Student: The target is a bacterial SGNH hydrolase-type esterase domain-containing protein: MLYNGRGINDIGKGVTPENIVDNLYKIVKELKEHNIKPFIFSILYLSEKFDSWEKNNKSVKIVNEKIRNMCEKNSIQYIELNKVFSNNGKLRNEYCNDDGVHLNGMGYKKWSEKILPIIENEIYE

The starting design is a 91-residue minibinder: MEKLKAERRKDGSVVAALIFDDEYFLLAEFDKNKNVKKISLINLKTFEITEFSGEDPENPKDYKPKSIEEIIEYVKKNAGKLYEVLKEALQ

Computed backbone of the complex, before any changes:
């Protein structure tokens, strides 16, 4: 089960880092109780093309630290996407559209390359 | 809500589907050697489809289906049985 699609939206809406992580933990507990192996991706930084990128990326960093700590405490696989997609605390411009938020074709190709091996391990046939 | 499914085709290739941001249905097609062959991004709010080639991801092709049925047909042709994931997302 892959979970990371709402993190930046929650930050934009002003949801606290603690609430973001608490909600994620509840989902992870449900998955583990049903014998589904959970793994969690970090929230991608915004590119400098995005207005207010700096403020939002400070929040992303805090939330990602809390997510990583939760994963470590609970033996959940945490995948740090920003090692691949970001530089100097910002999403690389080569991987995103002009809005500075959404991945472009190069970004999606790279994302799929990192994700597909994990997906294949969870699928029978 | 995020949904993830994949299927292996008879030729050894794999198609994986993912829904994210309550807005996108992503298909990633991989050949038998696990290279990205094609990525299709479907915007579930506008019904626009953007197709990225694995060999030329900076030059996408855009499609503008006129109906939900055309999107479902596109997914059936490109992802086989994963169109059920798309149908659930469109409820």
């Amino acid at each position: 089960m892959l979970y990371n699609g709402r993190g930046i939206n929650d930050i934009g809406k002003g949801v606290t880092p603690e609430n973001i992580v608490d909600n994620l933990y509840k989902i992870v507990k449900e998955l583990k109780e049903h014998n589904i192996k959970p793994f969690i991706f970090s929230i991608l930084y915004l590119s400098e093309k995005f207005d207010s990128w700096e403020k939002n990326n400070k929040s992303v960093k805090i939330v990602n630290e809390k997510i990583r700590n939760m994963c470590e405490k609970n033996s959940i696989q945490y995948i740090e996407l920003n090692k691949v997609f970001s530089n100097n605390g910002k999403l690389r411009n080569e991987y995103c559209n002009d809005d500075g938020v959404h991945l472009n074709g190069m970004g999606y190709k790279k994302w799929s390359e990192k994700i597909l091996p994990i997906i294949e391990n969870e699928i029978y046939e | 809500m995020e949904k993830l499914k994949a299927e292996r085709r008879k030729d050894g290739s794999v198609v994986a589907a993912l829904i994210f941001d309550d807005e996108y249905f992503l298909l990633a097609e991989f050949d038998k050697n696990k290279n990205v062959k094609k990525i299709s991004l479907i915007n579930l709010k506008t019904f626009e489809i953007t197709e990225f080639s694995g060999e030329d991801p900076e030059n996408p092709k855009d499609y503008k289906p006129k109906s939900i049925e055309e999107i479902i047909e596109y997914v059936k042709k490109n992802a086989g049985k994963l169109y059920e994931v798309l149908k659930e997302a469109l409820q």

What is the site like?

Tutor: It is mostly helical, offering the target's aromatic Tyr108 and Trp111, aliphatic Leu116 and Ile119, and polar Lys109, Ser112 and Glu120. The binder covers it with strands and loops. All structures and outcomes here are computed predictions, not laboratory measurements.

Student: Each variant alters the parent, the best binder so far. What about alanine 6 to isoleucine with valine 36 to glutamine?

Tutor: That is a far poorer predicted binder. In the parent, Ala6 on strand 1 touches the target's Ile123, and loop residue Val36 touches its Lys109. The variant has no reliable placement, so neither substitution can be singled out.

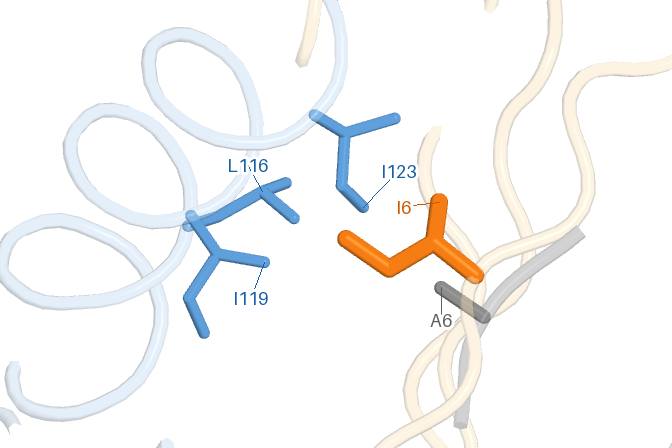
Alanine 6 to isoleucine, with the old side chain gray, the new one orange, and target Leu116, Ile119 and Ile123 blue. Only one of the repeated predictions is pictured each time, with dashes for its possible hydrogen bonds; only those that persist from model to model count as bonds in the text.

Student: And glycine 54 to tyrosine?

Tutor: It scores below the parent. Gly54 hydrogen-bonds through its backbone to the target's Lys109. The variant's position is uncertain, but this loop may need glycine's small size or backbone freedom.

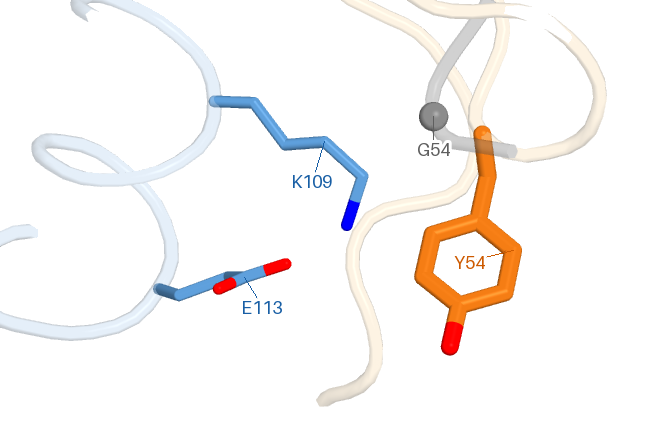
Glycine 54 to tyrosine, near target Lys109 and Glu113.

Student: Leucine 4 to isoleucine, with proline 57 to glycine?

Tutor: Less likely to bind, by the model. On strand 1, Ile4 keeps the target's Ile119 but trades its Leu2 for Met1 and Tyr3. Gly57 loses proline's packing against target Gly105 and Met106, and binder Glu58 also leaves Met106. A looser loop may outweigh the new salt bridge from binder Asp56 to target Lys109.

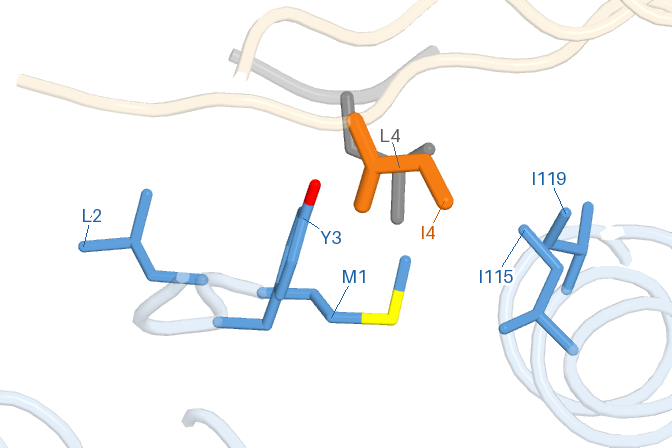
Leucine 4 to isoleucine, near target Met1, Leu2, Tyr3 and Ile119.

Student: Valine 36 to isoleucine, with glutamate 58 to phenylalanine?

Tutor: The pair is computed to be strongly unfavorable. The original loop residues rest on the target's Lys109 and Met106, respectively. Both replacements are bulkier, but without a dependable pose, crowding is only a guess.

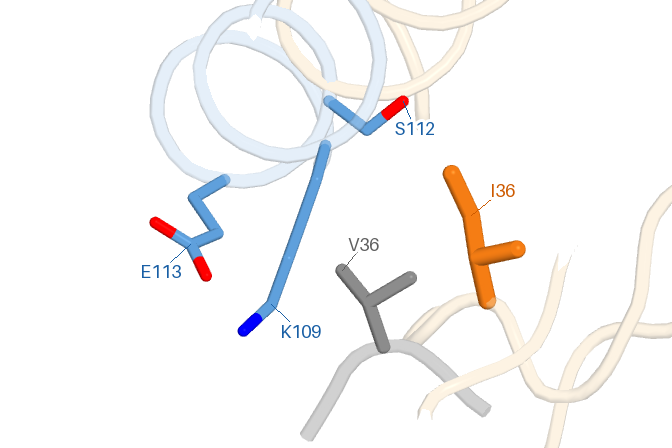
Valine 36 to isoleucine, laid onto the parent's pose beside target Lys109, Ser112 and Glu113.

Student: What about leucine 18 to isoleucine?

Tutor: It scores above the parent and replaces it. On strand 2, Leu18 touches the target's Leu2 and Trp111, while Ile18 keeps only Trp111. The contacts don't explain the gain, though side chains branched at the beta carbon generally suit strands.

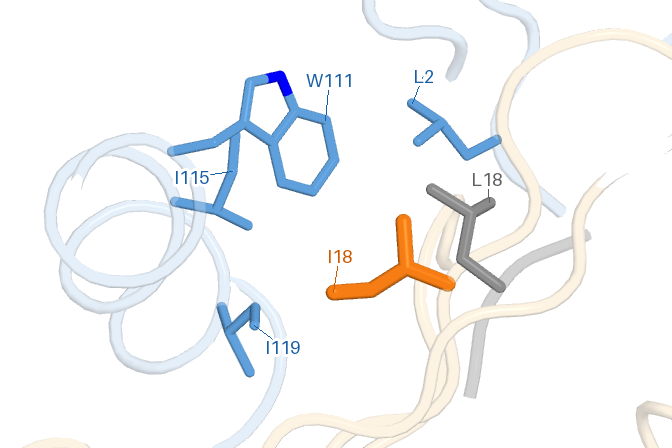
Leucine 18 to isoleucine, near target Leu2 and Trp111.

Student: Leucine 4 to tyrosine?

Tutor: It scores about level, so the parent stays. Tyr4 exchanges the target's Leu2 for Met1, Ile119 and Glu122, and binder Ile18 gains target Ile115. Touching more residues need not improve a design.

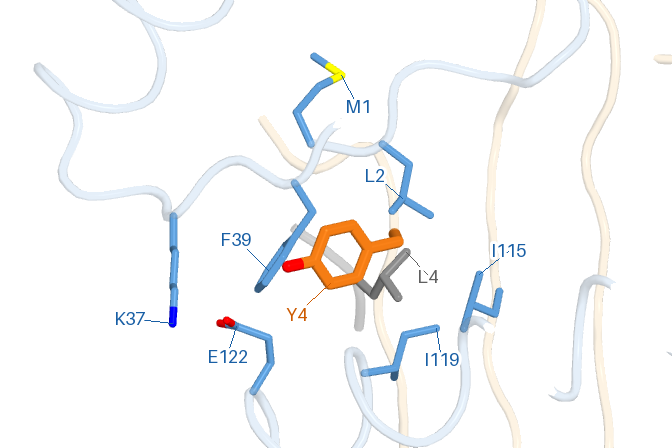
Leucine 4 to tyrosine, near target Met1, Leu2, Ile119 and Glu122.

Student: Isoleucine 18 to valine, with phenylalanine 20 to glutamine?

Tutor: The prediction is essentially unchanged, and neither is kept. Val18 still meets the target's Trp111. Loop residue 20 leaves target Asn4 and Tyr108 to pack against and hydrogen-bond with Tyr3, while binder Leu4 loses target Leu2. Gains and losses may cancel.

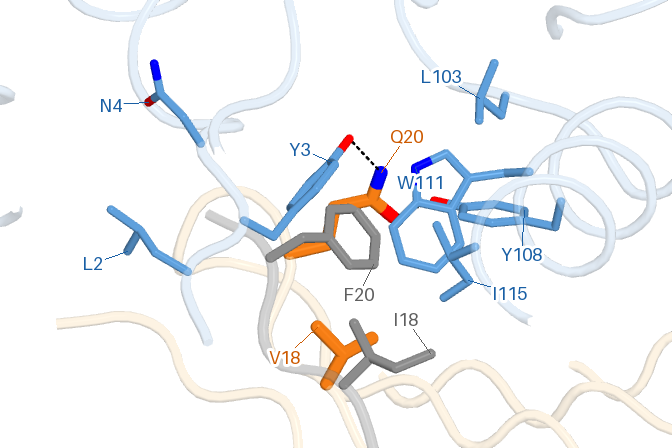
Isoleucine 18 to valine and phenylalanine 20 to glutamine, near target Tyr3, Tyr108 and Trp111.

Student: Phenylalanine 52 to leucine?

Tutor: Much less likely to bind, by the model. On strand 5, Phe52 spans the target's Gly105 and Tyr108, whereas leucine reaches only Gly105. The contact between aromatic rings probably matters, and new packing of binder Lys34 against target Glu120 doesn't compensate.

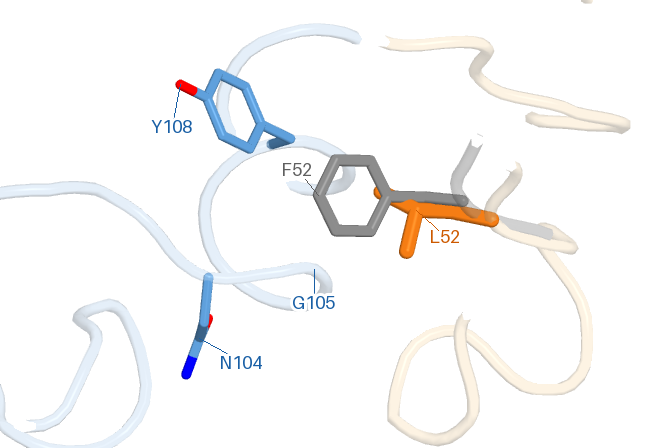
Phenylalanine 52 to leucine, near target Asn104, Gly105 and Tyr108.

Student: Leucine 4 to phenylalanine, with isoleucine 19 to tyrosine?

Tutor: This variant scores far below the parent. There, Leu4 touches the target's Leu2, while Ile19 on strand 2 has no consistent target partner. Tyrosine might disturb the binder's own fold, but no trustworthy complex emerges to explain the result.

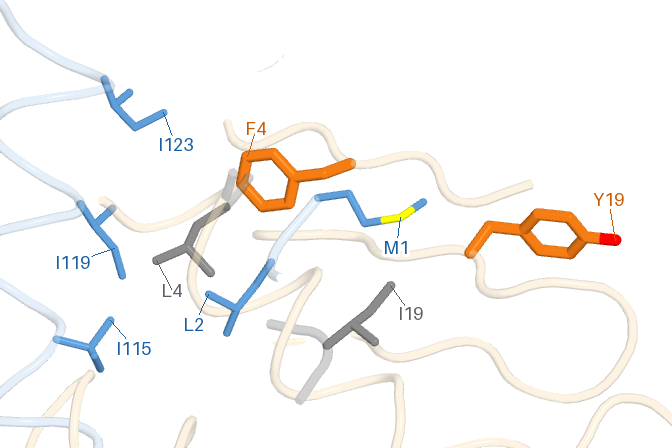
Leucine 4 to phenylalanine and isoleucine 19 to tyrosine, laid onto the parent's pose near target Leu2 and Ile119.

Student: Isoleucine 39 to leucine?

Tutor: A much poorer predicted binder. Ile39 on strand 4 lies against the target's Tyr108 and Lys109, and with leucine the binder cannot be placed reliably. The two side chains are equal in size, so the position of the branch probably matters.

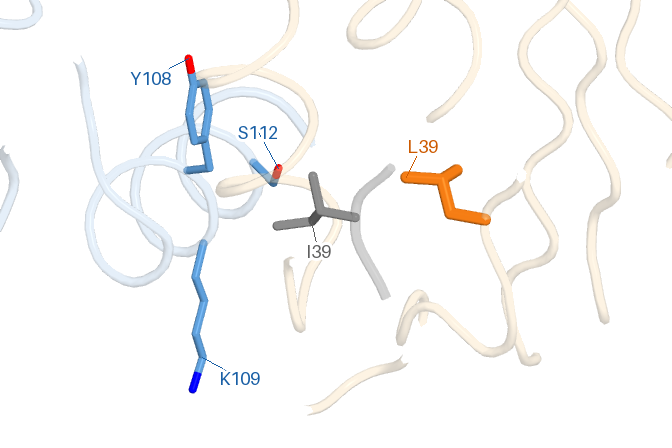
Isoleucine 39 to leucine, laid onto the parent's pose beside target Tyr108, Lys109 and Ser112.

Student: Methionine 1 to tyrosine, with lysine 3 to isoleucine?

Tutor: Together they are computed to be highly unfavorable. In the binder's opening loop, Met1 touches target Ile36 and Lys3 touches target Met1. The variant's arrangement is uncertain, leaving the cause unresolved.

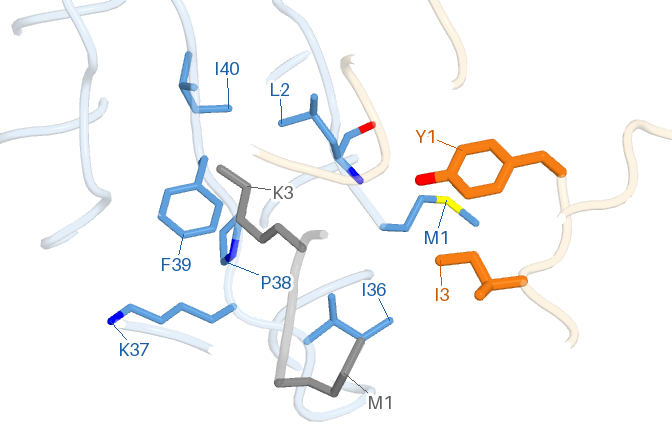
Methionine 1 to tyrosine and lysine 3 to isoleucine, laid onto the parent's pose near target Met1 and Ile36.

Student: Alanine 28 to isoleucine, with phenylalanine 30 to tyrosine?

Tutor: This is a better predicted binder and becomes the parent. On strand 3, Ala28 only grazes the target's Ser112, while Ile28 packs against it and Trp111. Tyr30 keeps the ring's contacts with target Ser112 and Leu116, adds Ile119, and hydrogen-bonds to Ser112's backbone. Binder Leu26 and Val36 gain target Trp111 and Ser112, respectively. Filling space and adding a hydroxyl may both help.

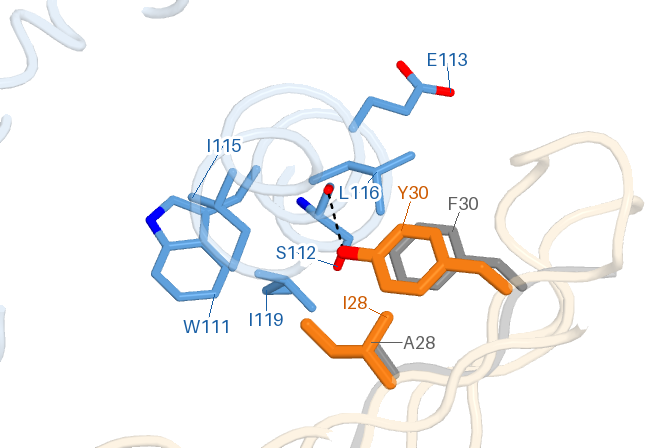
Alanine 28 to isoleucine and phenylalanine 30 to tyrosine, near target Trp111, Ser112, Leu116 and Ile119.

Student: Alanine 16 to histidine?

Tutor: It scores below the new parent. Either residue on strand 2 touches the target's Ile119, but binder Tyr30 now loses that contact. Binder Leu4 also leaves target Glu122, and binder Arg8 loses its salt bridge to Glu120. The larger ring may displace its neighbors.

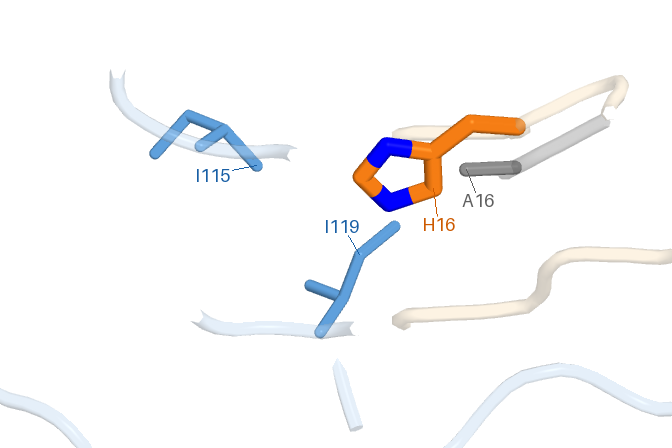
Alanine 16 to histidine, near target Ile115 and Ile119.

Student: Leucine 4 to tyrosine, with phenylalanine 20 to leucine?

Tutor: Far less likely to bind, by the model. Leu4 touches the target's Glu122 and Phe20 brushes its Tyr108, but neither replacement holds a contact. The binder shifts, separating its Arg8, Val36 and Ile39 from target Glu120, Ser112 and Lys109, respectively, which may explain the drop.

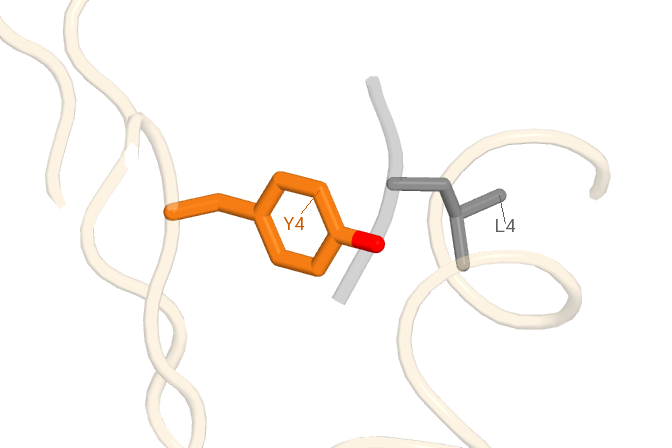
Leucine 4 to tyrosine, with the parent laid onto the new pose and no target residue close enough to draw.

Student: Leucine 4 to tyrosine, with isoleucine 39 to glutamine?

Tutor: A poorer predicted binder. Tyr4 retains the target's Glu122. Gln39 hydrogen-bonds to target Ser112 and the backbones of Tyr108 and Lys109, but no longer packs against Lys109, and binder Ala16 loses target Ile119. Those bonds may not repay the cost of stripping water from an amide.

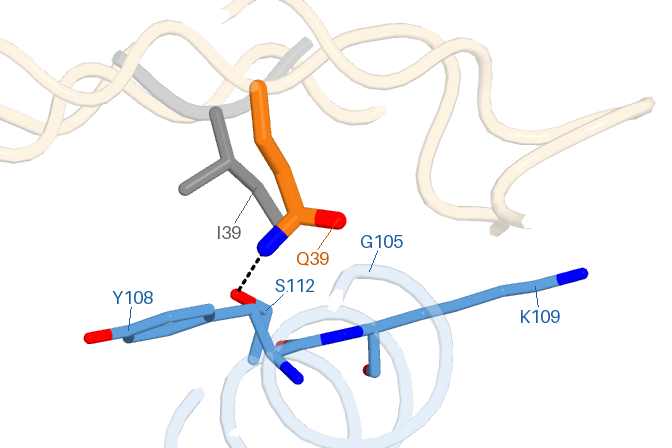
Isoleucine 39 to glutamine, near target Tyr108, Lys109 and Ser112.

Student: Phenylalanine 20 to leucine, with glutamate 58 to asparagine?

Tutor: The pair is computed to be favorable, and both carry forward. Leu20 swaps a glancing contact with the target's Tyr108 for packing against Trp111. Asn58 only skims target Met106, where glutamate packs, and binder Leu4 gains target Ile119. Leu20 also appears in a far poorer variant, so any benefit seems to depend on context.

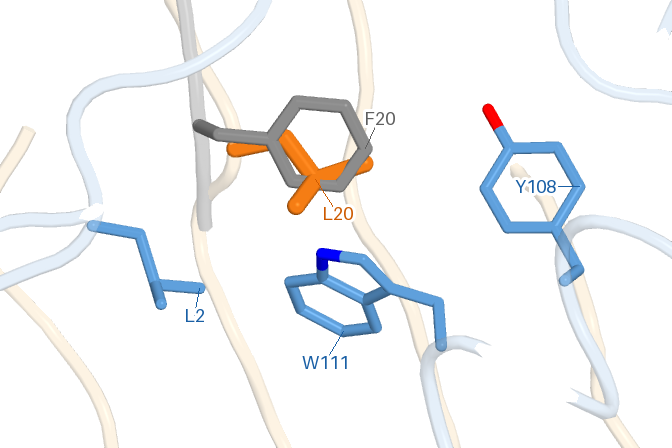
Phenylalanine 20 to leucine, near target Leu2, Tyr108 and Trp111.

Student: Arginine 8 to isoleucine, with tyrosine 30 to glutamine?

Tutor: That scores far below the parent. On strand 1, Arg8 grazes the target's Glu120 and Ile123, while Ile8 packs against Ile123 and Tyr124. Gln30 keeps only target Leu116, losing the hydrogen bond. Neighboring contacts rearrange, with binder Ile28 trading target Trp111 for Leu116. Losing the ring plausibly contributes, though its effect isn't isolated.

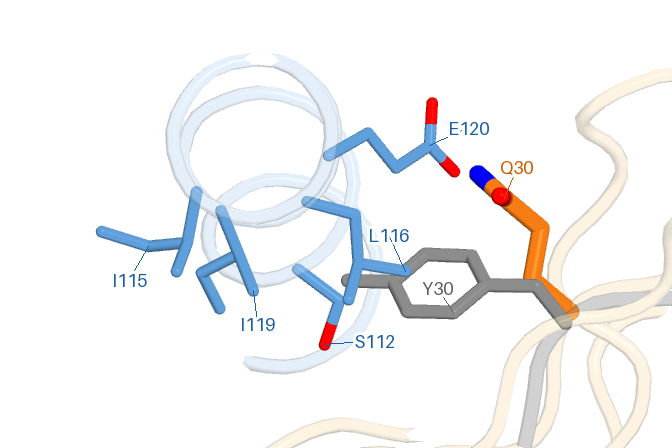
Tyrosine 30 to glutamine, near target Ser112, Leu116 and Ile119.

Student: Which design is best overall?

Tutor: The one carrying Ile18, Leu20, Ile28, Tyr30 and Asn58, a far better predicted binder than the start, with a confidently modelled interface: MEKLKAERRKDGSVVAAIILDDEYFLLIEYDKNKNVKKISLINLKTFEITEFSGEDPNNPKDYKPKSIEEIIEYVKKNAGKLYEVLKEALQ

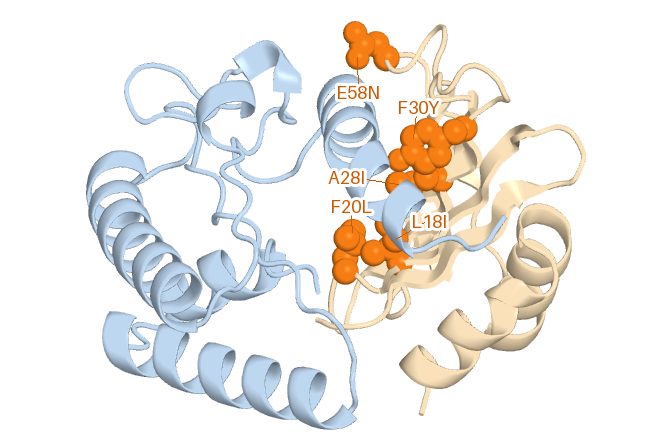
The final complex, with the target pale blue, the binder pale orange, and side chains differing from the start as orange spheres.

Student: So what does this target want from a binder?

Tutor: The predictions favor a closely fitted hydrophobic face. Binder Ile18, Leu20, Leu26 and Ile28 gather around the target's Trp111, while beta-branched Ile39, Leu41 and aromatic Phe52 cover its Tyr108. Binder Tyr30 combines ring packing with a hydrogen bond to the target's backbone. Small residues are favored at binder positions 16 and 54.

The predictions argue against leucine at binder position 39 or 52 and, less directly, against glutamine at 30 or 39. They favor preserving this packing over simply adding bulk or hydrogen bonds.